# Reading a minibinder interface on a Nif11 domain, swap by swap

The target is a Nif11 domain-containing protein from Desulfobacteraceae: MTIQNALSFIRQGQHDNDLRIKLIKAETGDTRQKILDQKDLIFTPEEFEEAYSLSLFKCQHQEDADALMAFRMWWIMLCRSPDADVTSP

The starting minibinder, 89 residues long: SMSSKERLAAKIEAAQRAQREVLDKLLKKALTGPYDLDAIERALNAIVEEKLGGESEEVLERIRRFVKLNVKQFDEIVRARKEKRAERQ

Backbone model:
């Protein structure tokens, strides 16, 4: 778990459509963690928020900052969404 | 005292926080039934008017573009989750 992993996730999540679709279709938090673990993208919520702040500070264009803000809202919305059929091993 | 730039950033953050809460509520409903993307966009834009109505047209157009991105991301999540659910049935 590192801030570097969270920075890498933000970069990949903005550009890798297949990763985003996998994460959306992962209907539980445990499945999302497994997907991230397989790609060495494990981070804490605190590390994500710090990585987001660093990424936002680096934005050179307002359009990039707006897209980053939207990505953060996407991730928060996804993480707060209800788990489906979460009890299956 | 806060600069005008810092005051605007605080207003934008407050508007985004209010939008997040609305989107969280709407996501829960949309996962189990129909949803109207135009109505969602109108609801989010109403928050923009409430929190940022006194700002320049340039600022308002920027934030309206951000709203459109959020609505698109909301739709992506809902459609993918409903598709996954349908595969189980």
């Amino acid at each position: 778990m590192t801030i570097q992993n969270a920075l890498s996730f933000i970069r990949q999540g903005q550009h890798d459509n297949d990763l985003r679709i996998k994460l959306i279709k992962a209907e539980t938090g445990d499945t999302r963690q497994k997907i991230l673990d397989q790609k060495d993208l494990i981070f804490t919520p605190e590390e994500f928020e710090e990585a987001y702040s660093l990424s936002l500070f680096k934005c050179q264009h307002q359009e990039d900052a707006d897209a980053l803000m939207a990505f953060r809202m996407w991730w928060i919305m996804l993480c707060r969404s209800p788990d489906a059929d979460v009890t299956s091993p | 005292s806060m600069s005008s730039k810092e005051r605007l950033a605080a207003k934008i953050e407050a508007a985004q926080r209010a939008q997040r809460e609305v989107l969280d509520k709407l996501l829960k409903k949309a996962l189990t039934g129909p949803y109207d993307l135009d109505a969602i966009e109108r609801a989010l834009n109403a928050i923009v008017e409430e929190k940022l109505g006194g700002e320049s047209e340039e600022v308002l157009e920027r934030i309206r573009r951000f709203v459109k991105l959020n609505v698109k991301q909301f739709d992506e999540i809902v459609r993918a989750r409903k598709e996954k659910r349908a595969e189980r049935q």

The site is mostly helical. Its middle is nonpolar, built from target Ile24, Met69, Ala70, Met73, Trp74, Met77 and Leu78, and its rim carries charges such as target Lys25, Glu27, Asp66 and Arg80. The binder covers it with helix 1 and helix 3.

Every effect described here reflects how a modelled interface is rated, so structures and outcomes alike are computed rather than measured. Each step is compared with the working design, meaning the best variant so far.

## Step 1: F66D

Binder Phe66, on helix 3, rests against target Met69, Ala70 and Met73. Swapping it for aspartate gives a large predicted loss, and the binder can no longer be placed reliably. The likely problem is a negative charge pushed onto a nonpolar patch, close to the target's own Asp66.

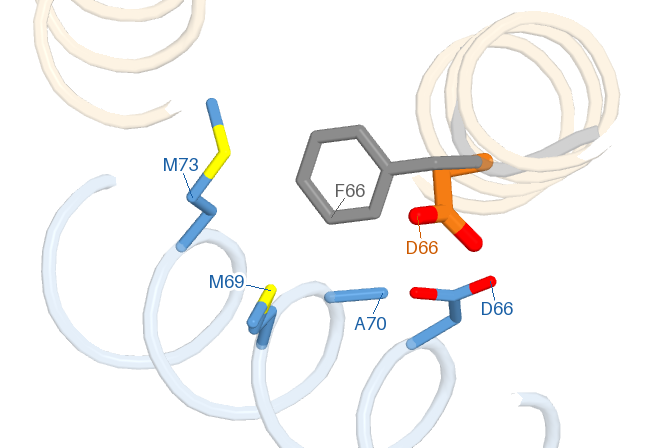
F66D laid onto the earlier pose, with the old side chain gray, the new one orange and target Asp66, Met69, Ala70 and Met73 blue. These views use one predicted model apiece and draw its polar contacts as dashes; some don't hold up in repeat predictions, and the text doesn't count them.

## Step 2: R81E

Binder Arg81, late in helix 3, hydrogen bonds to target Ser81 and the backbone of target Ile24, while sitting near target Arg32. Reversing its charge brings a large predicted loss, with no dependable pose. Glutamate cannot donate a hydrogen bond to a backbone carbonyl, which probably outweighs any relief of charge repulsion.

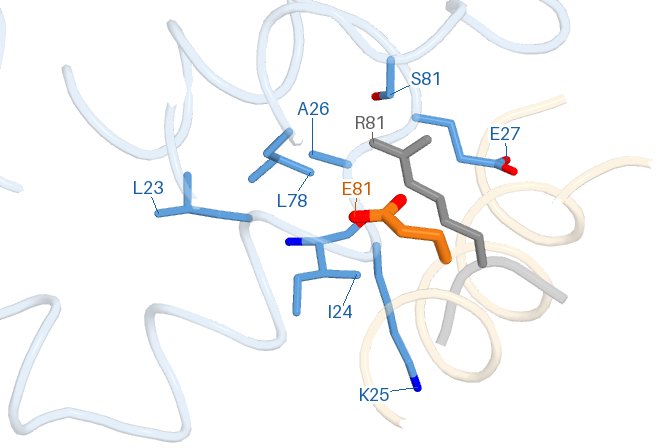
R81E laid onto the earlier pose, near target Ile24, Glu27 and Ser81.

## Step 3: E76I

Binder Glu76, on helix 3, leans on target Ile24. The predicted loss with isoleucine is large, and the docking becomes uncertain. That nonpolar contact doesn't explain the result, though the acid may be useful near target Arg20.

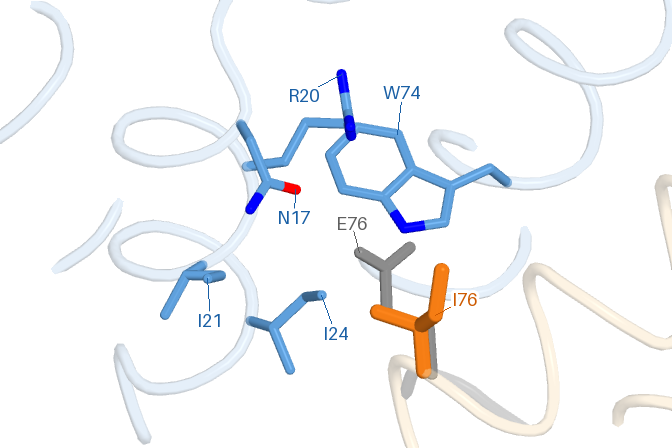
E76I beside target Arg20, Ile21, Ile24 and Trp74.

## Step 4: L27H, L69N, Q73Y and E76I

Binder Leu27, on helix 1, touches target Met77 and Ser81. On helix 3, Leu69 meets target Ala70, Gln73 meets target Ala70 and Trp74, and Glu76 meets target Ile24. Together the swaps produce a large predicted loss and leave the pose unresolved. E76I is costly alone, so the others can't be judged.

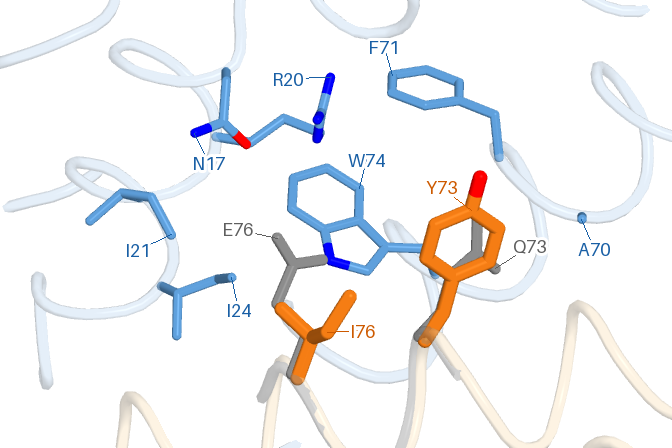
Q73Y and E76I laid onto the earlier pose, with target Arg20, Ile24, Ala70 and Trp74.

## Step 5: R20D, N70F, A80W and R81M

Binder Arg20, on helix 1, lies across target Met73 and Ile76, near target Arg72. On helix 3, Asn70 touches target Met73, Ala80 sits against target Ile24 and Lys25, and Arg81 makes its hydrogen bonds. A large predicted loss follows, without a trustworthy complex. Losing those bonds is one plausible cause, and crowding by tryptophan is another.

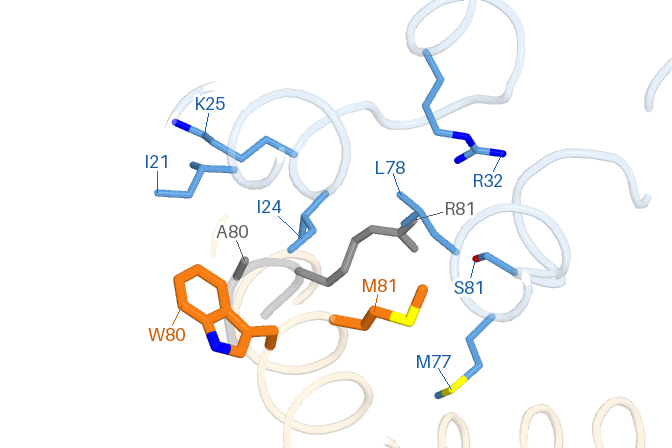
R81M and A80W among target Ile24, Lys25, Arg32 and Ser81.

## Step 6: L23M, Q73F, E76K and K84H

Binder Leu23, on helix 1, only grazes target Met73 and Met77. Binder Gln73 contacts target Ala70 and Trp74, while binder Glu76 and Lys84 touch target Ile24 and Glu27 respectively. This set gives a large predicted loss, and its contacts can't be read reliably. A lysine near target Arg20 may contribute, but no swap is isolated.

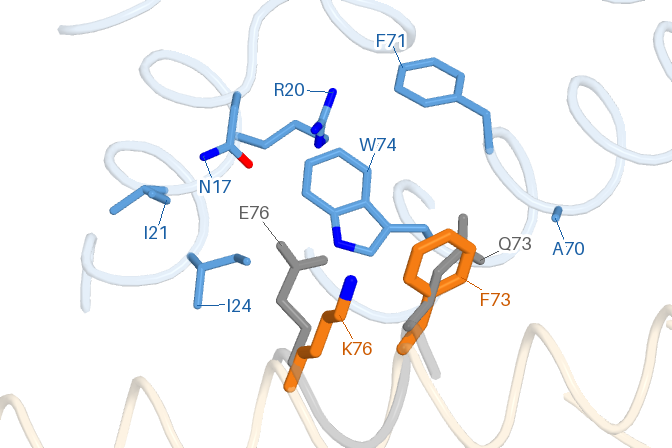
Q73F and E76K facing target Arg20, Ile24, Ala70 and Trp74.

## Step 7: R81Y

Tyrosine replaces binder Arg81, the hydrogen-bond partner of target Ile24 and Ser81. The result is a large predicted loss with no settled binding mode. A hydroxyl on a rigid ring probably can't reproduce arginine's flexible reach and multiple donors.

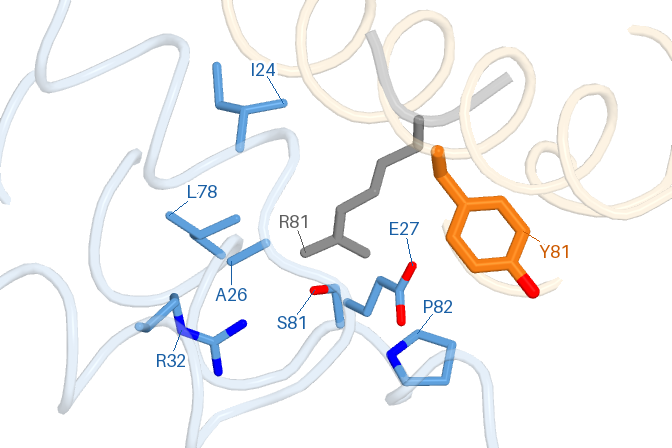
R81Y with target Ile24, Arg32, Ser81 and Pro82.

## Step 8: E76L

Binder Glu76, against target Ile24, becomes leucine. The predicted loss is large and the placement doubtful. Since leucine and isoleucine fare alike, removing the carboxylate is a likelier cause than side-chain branching.

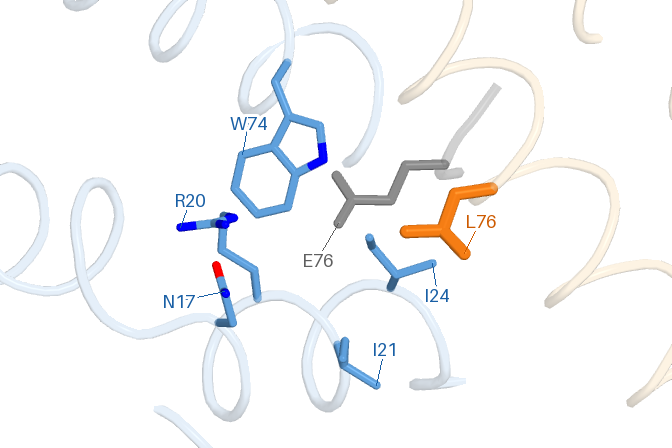
E76L next to target Arg20, Ile21 and Ile24.

## Step 9: R62Q

Binder Arg62, early in helix 3, touches target Gln62 and forms a salt bridge with target Asp66. Glutamine causes a large predicted loss, leaving no clear pose. This working design seems to depend on a positive partner for that aspartate.

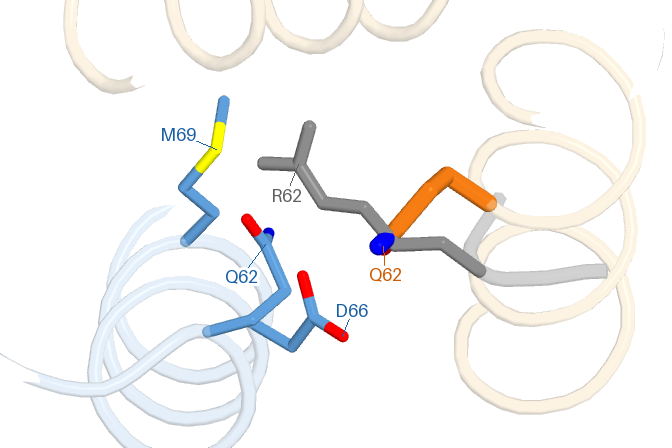
R62Q opposite target Gln62, Asp66 and Met69.

## Step 10: D24Y, R62N, F74Y and R81W

Binder Asp24, on helix 1, pairs with target Arg80, and binder Arg62 with target Asp66. Binder Phe74 touches target Met77, and binder Arg81 bonds to target Ile24 and Ser81. The outcome is a predicted loss, milder than the preceding ones, again with an uncertain pose. Removing both arginines probably hurts, but the contacts don't explain the smaller drop.

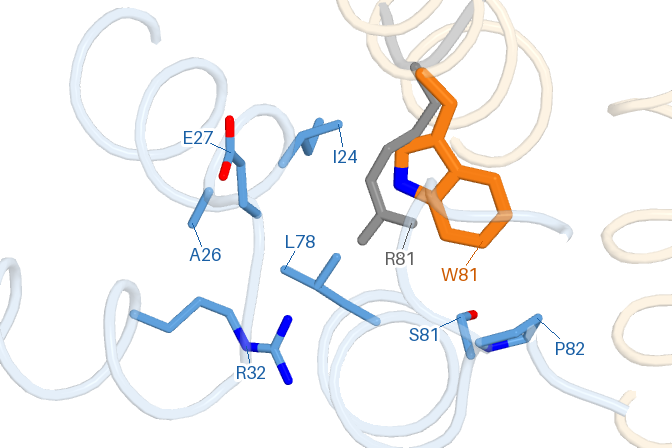
R81W amid target Ile24, Arg32, Leu78 and Ser81.

## Step 11: R62E

Binder Arg62, salt-bridged to target Asp66, changes to glutamate. A large predicted loss results, and the chains find no convincing arrangement. Presumably an attraction has become a repulsion between two acids.

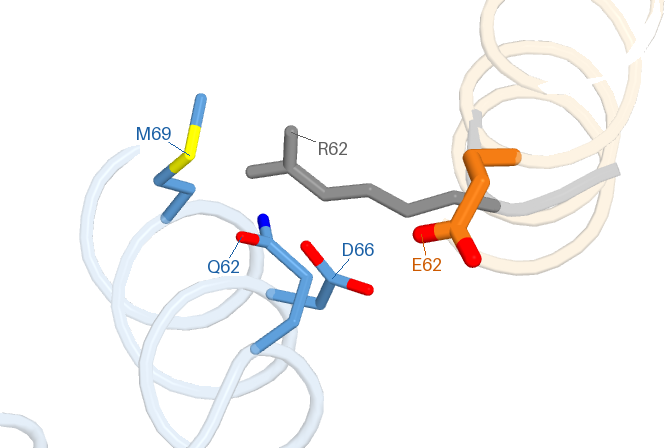
R62E near target Gln62, Asp66 and Met69.

## Step 12: D24F

Binder Asp24 lies along target Arg80 and pairs with its charge. Phenylalanine leaves the prediction essentially unchanged and is not kept. The ring contacts target Ile76, Met77 and Arg80, while binder Glu21 takes over the salt bridge, so the trade apparently balances out.

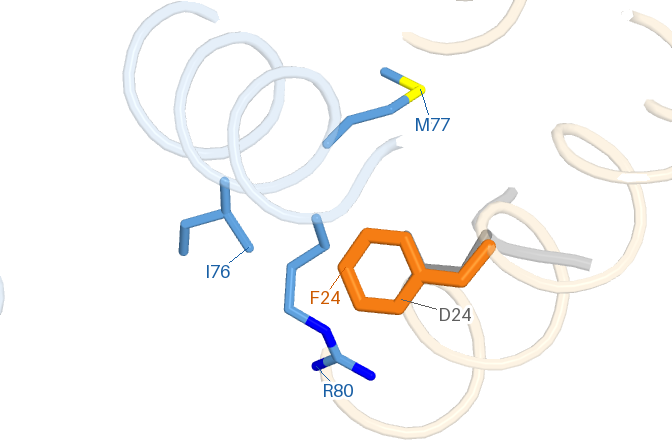
D24F against target Ile76, Met77 and Arg80.

## Step 13: E13I

Binder Glu13, on helix 1, makes only glancing contact with target Arg72. Isoleucine gives a predicted loss and a poorly defined complex. So light a contact hardly explains this, although longer-range charge attraction may matter.

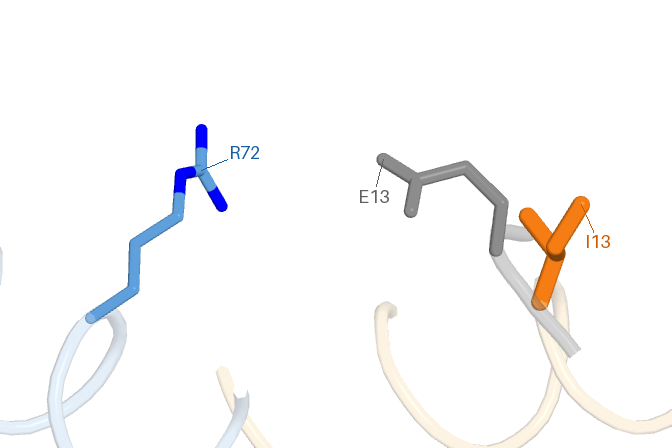
E13I beside target Arg72.

## Step 14: Q73N

Binder Gln73, against target Ala70 and Trp74, is shortened by a methylene. This yields a large predicted gain, and Q73N enters the working design.

Asn73 hydrogen bonds to target Arg20 and the backbone of target Ala70 while still touching target Trp74. Binder Glu76 gains a salt bridge to target Arg20 and contact with target Ile21, though binder Asp24, Leu27 and Phe74 give up some packing. The shorter amide probably lets helix 3 settle into better polar pairing. The new bridge also suggests why replacing Glu76 is costly.

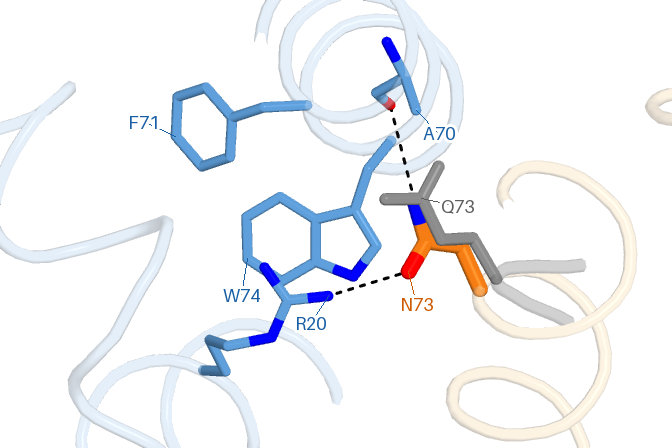
Q73N with target Arg20, Ala70, Phe71 and Trp74.

## Step 15: F66V

Binder Phe66, spanning target Met69, Ala70 and Met73, becomes valine. The predicted gain is large, and the swap is carried forward.

Val66 sits against target Asp66 and Met69. Binder Gln16 and Leu23 now reach target Met73, and binder Asp24 regains its packing with target Arg80, while binder Arg62 and Glu76 lose some contact. Removing the ring may let helix 1 close in. Read alongside F66D, this suggests that a smaller side chain suits the position provided it stays nonpolar.

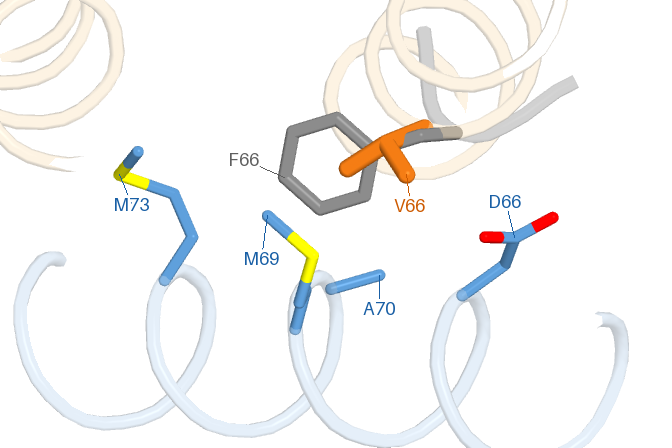
F66V beside target Asp66, Met69, Ala70 and Met73.

## Step 16: Q16S, E21P, R65L and R85A

Binder Gln16 rests on target Met69 and Met73. Binder Glu21, Arg65 and Arg85 form salt bridges with target Arg80, Asp66 and Glu27 respectively. The combination brings a large predicted loss.

Ser16 only brushes target Arg72 and Met73, and the other new residues make no lasting contact. Lost charge pairs, reduced packing and a proline within helix 1 could all contribute.

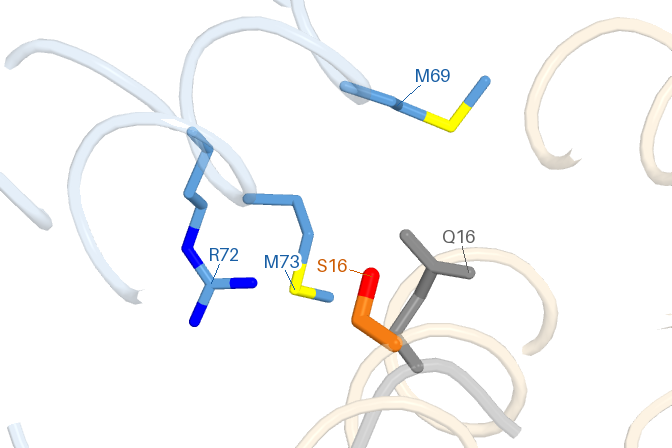
Q16S near target Met69, Arg72 and Met73.

## Step 17: D24L, R62Q, I77F and K84A

Binder Asp24 pairs with target Arg80, and binder Arg62 now touches only target Gln62. On helix 3, Ile77 nestles among target Ile24, Trp74, Met77 and Leu78, and Lys84 lies against target Lys25 and Glu27. The set gives a predicted gain, and all four swaps are kept.

Leu24 covers target Met77 and Arg80, and Phe77 contacts target Ile24, Met77, Leu78 and Ser81. Binder Gln62 still meets target Gln62, and binder Ala84 retains target Lys25. Elsewhere, binder Ile63 reaches target Met69 and binder Arg81 bonds to the backbone of target Pro82, while binder Asn73 lets go of target Ala70 and Trp74.

Better nonpolar packing is a reasonable explanation, but no single swap can take the credit. R62Q, so costly in step 9, is probably tolerated because binder Arg65 now supplies the salt bridge to target Asp66.

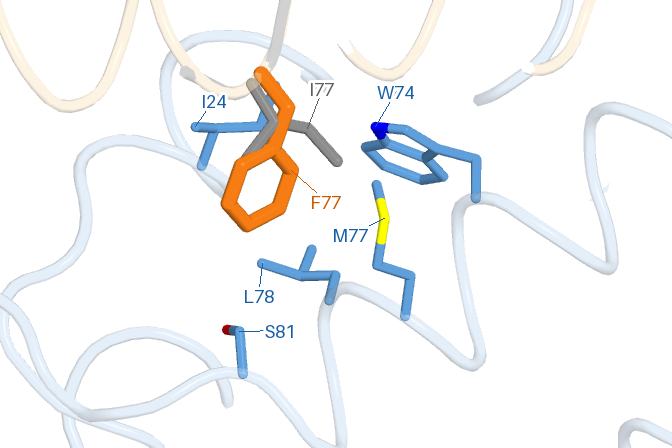
I77F among target Ile24, Trp74, Met77, Leu78 and Ser81.

## Step 18: I12W, L27W, R65T and F77N

On helix 1, binder Ile12 skims target Met69 and binder Leu27 touches target Ser81. Binder Arg65 pairs with target Asp66, and binder Phe77 covers the patch around target Ile24 and Leu78. The swaps add up to a large predicted loss.

Trp12 contacts target Met69, and Trp27 contacts target Ser81 and Pro82. Thr65 scarcely reaches target Asp66, while Asn77 touches target Ile24 and hydrogen bonds to target Trp74. The added contacts probably can't make up for the missing salt bridge and aromatic packing, though their effects aren't separated.

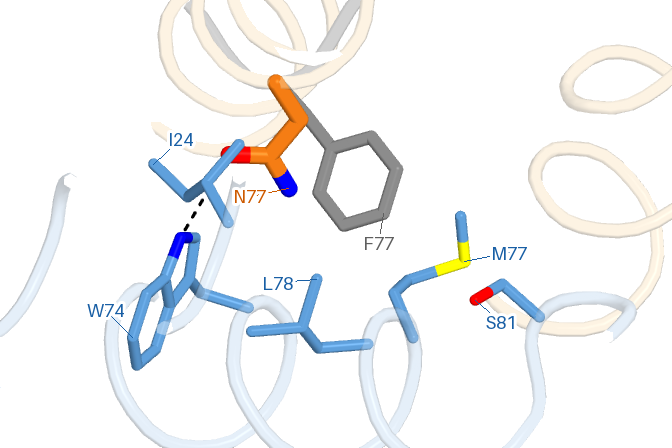
F77N with target Ile24, Trp74, Met77, Leu78 and Ser81.

## What this target wants from a binder

The best design overall comes from step 17. It carries D24L, R62Q, F66V, Q73N, I77F and K84A, for a large predicted gain over the start.

Its sequence: SMSSKERLAAKIEAAQRAQREVLLKLLKKALTGPYDLDAIERALNAIVEEKLGGESEEVLEQIRRVVKLNVKNFDEFVRARKEARAERQ

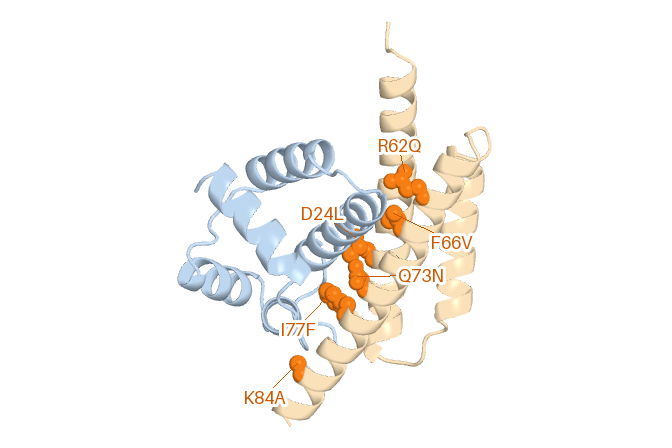
The whole final complex, with the target pale blue, the binder pale orange and side chains that differ from the start as orange spheres.

The predictions favor compact side chains in the middle of binder helix 3: a small nonpolar valine at 66 and a short amide at 73. Each is supported by a single swap, although Asn73 doesn't retain its contacts in the final model. Leucine at binder position 24 and phenylalanine at 77 suit the surface around target Met77, on the evidence of a combined change.

Around that center, the predictions favor keeping binder Arg81 for its hydrogen bonds, glutamate at binder positions 76 and 13, and an arginine at binder position 62 or 65 within reach of target Asp66. They disfavor an acid at binder position 62, 66 or 81, an aromatic ring at 81 and an aliphatic side chain at 76. More tentatively, they also argue against a small polar residue at 77 or a proline in helix 1.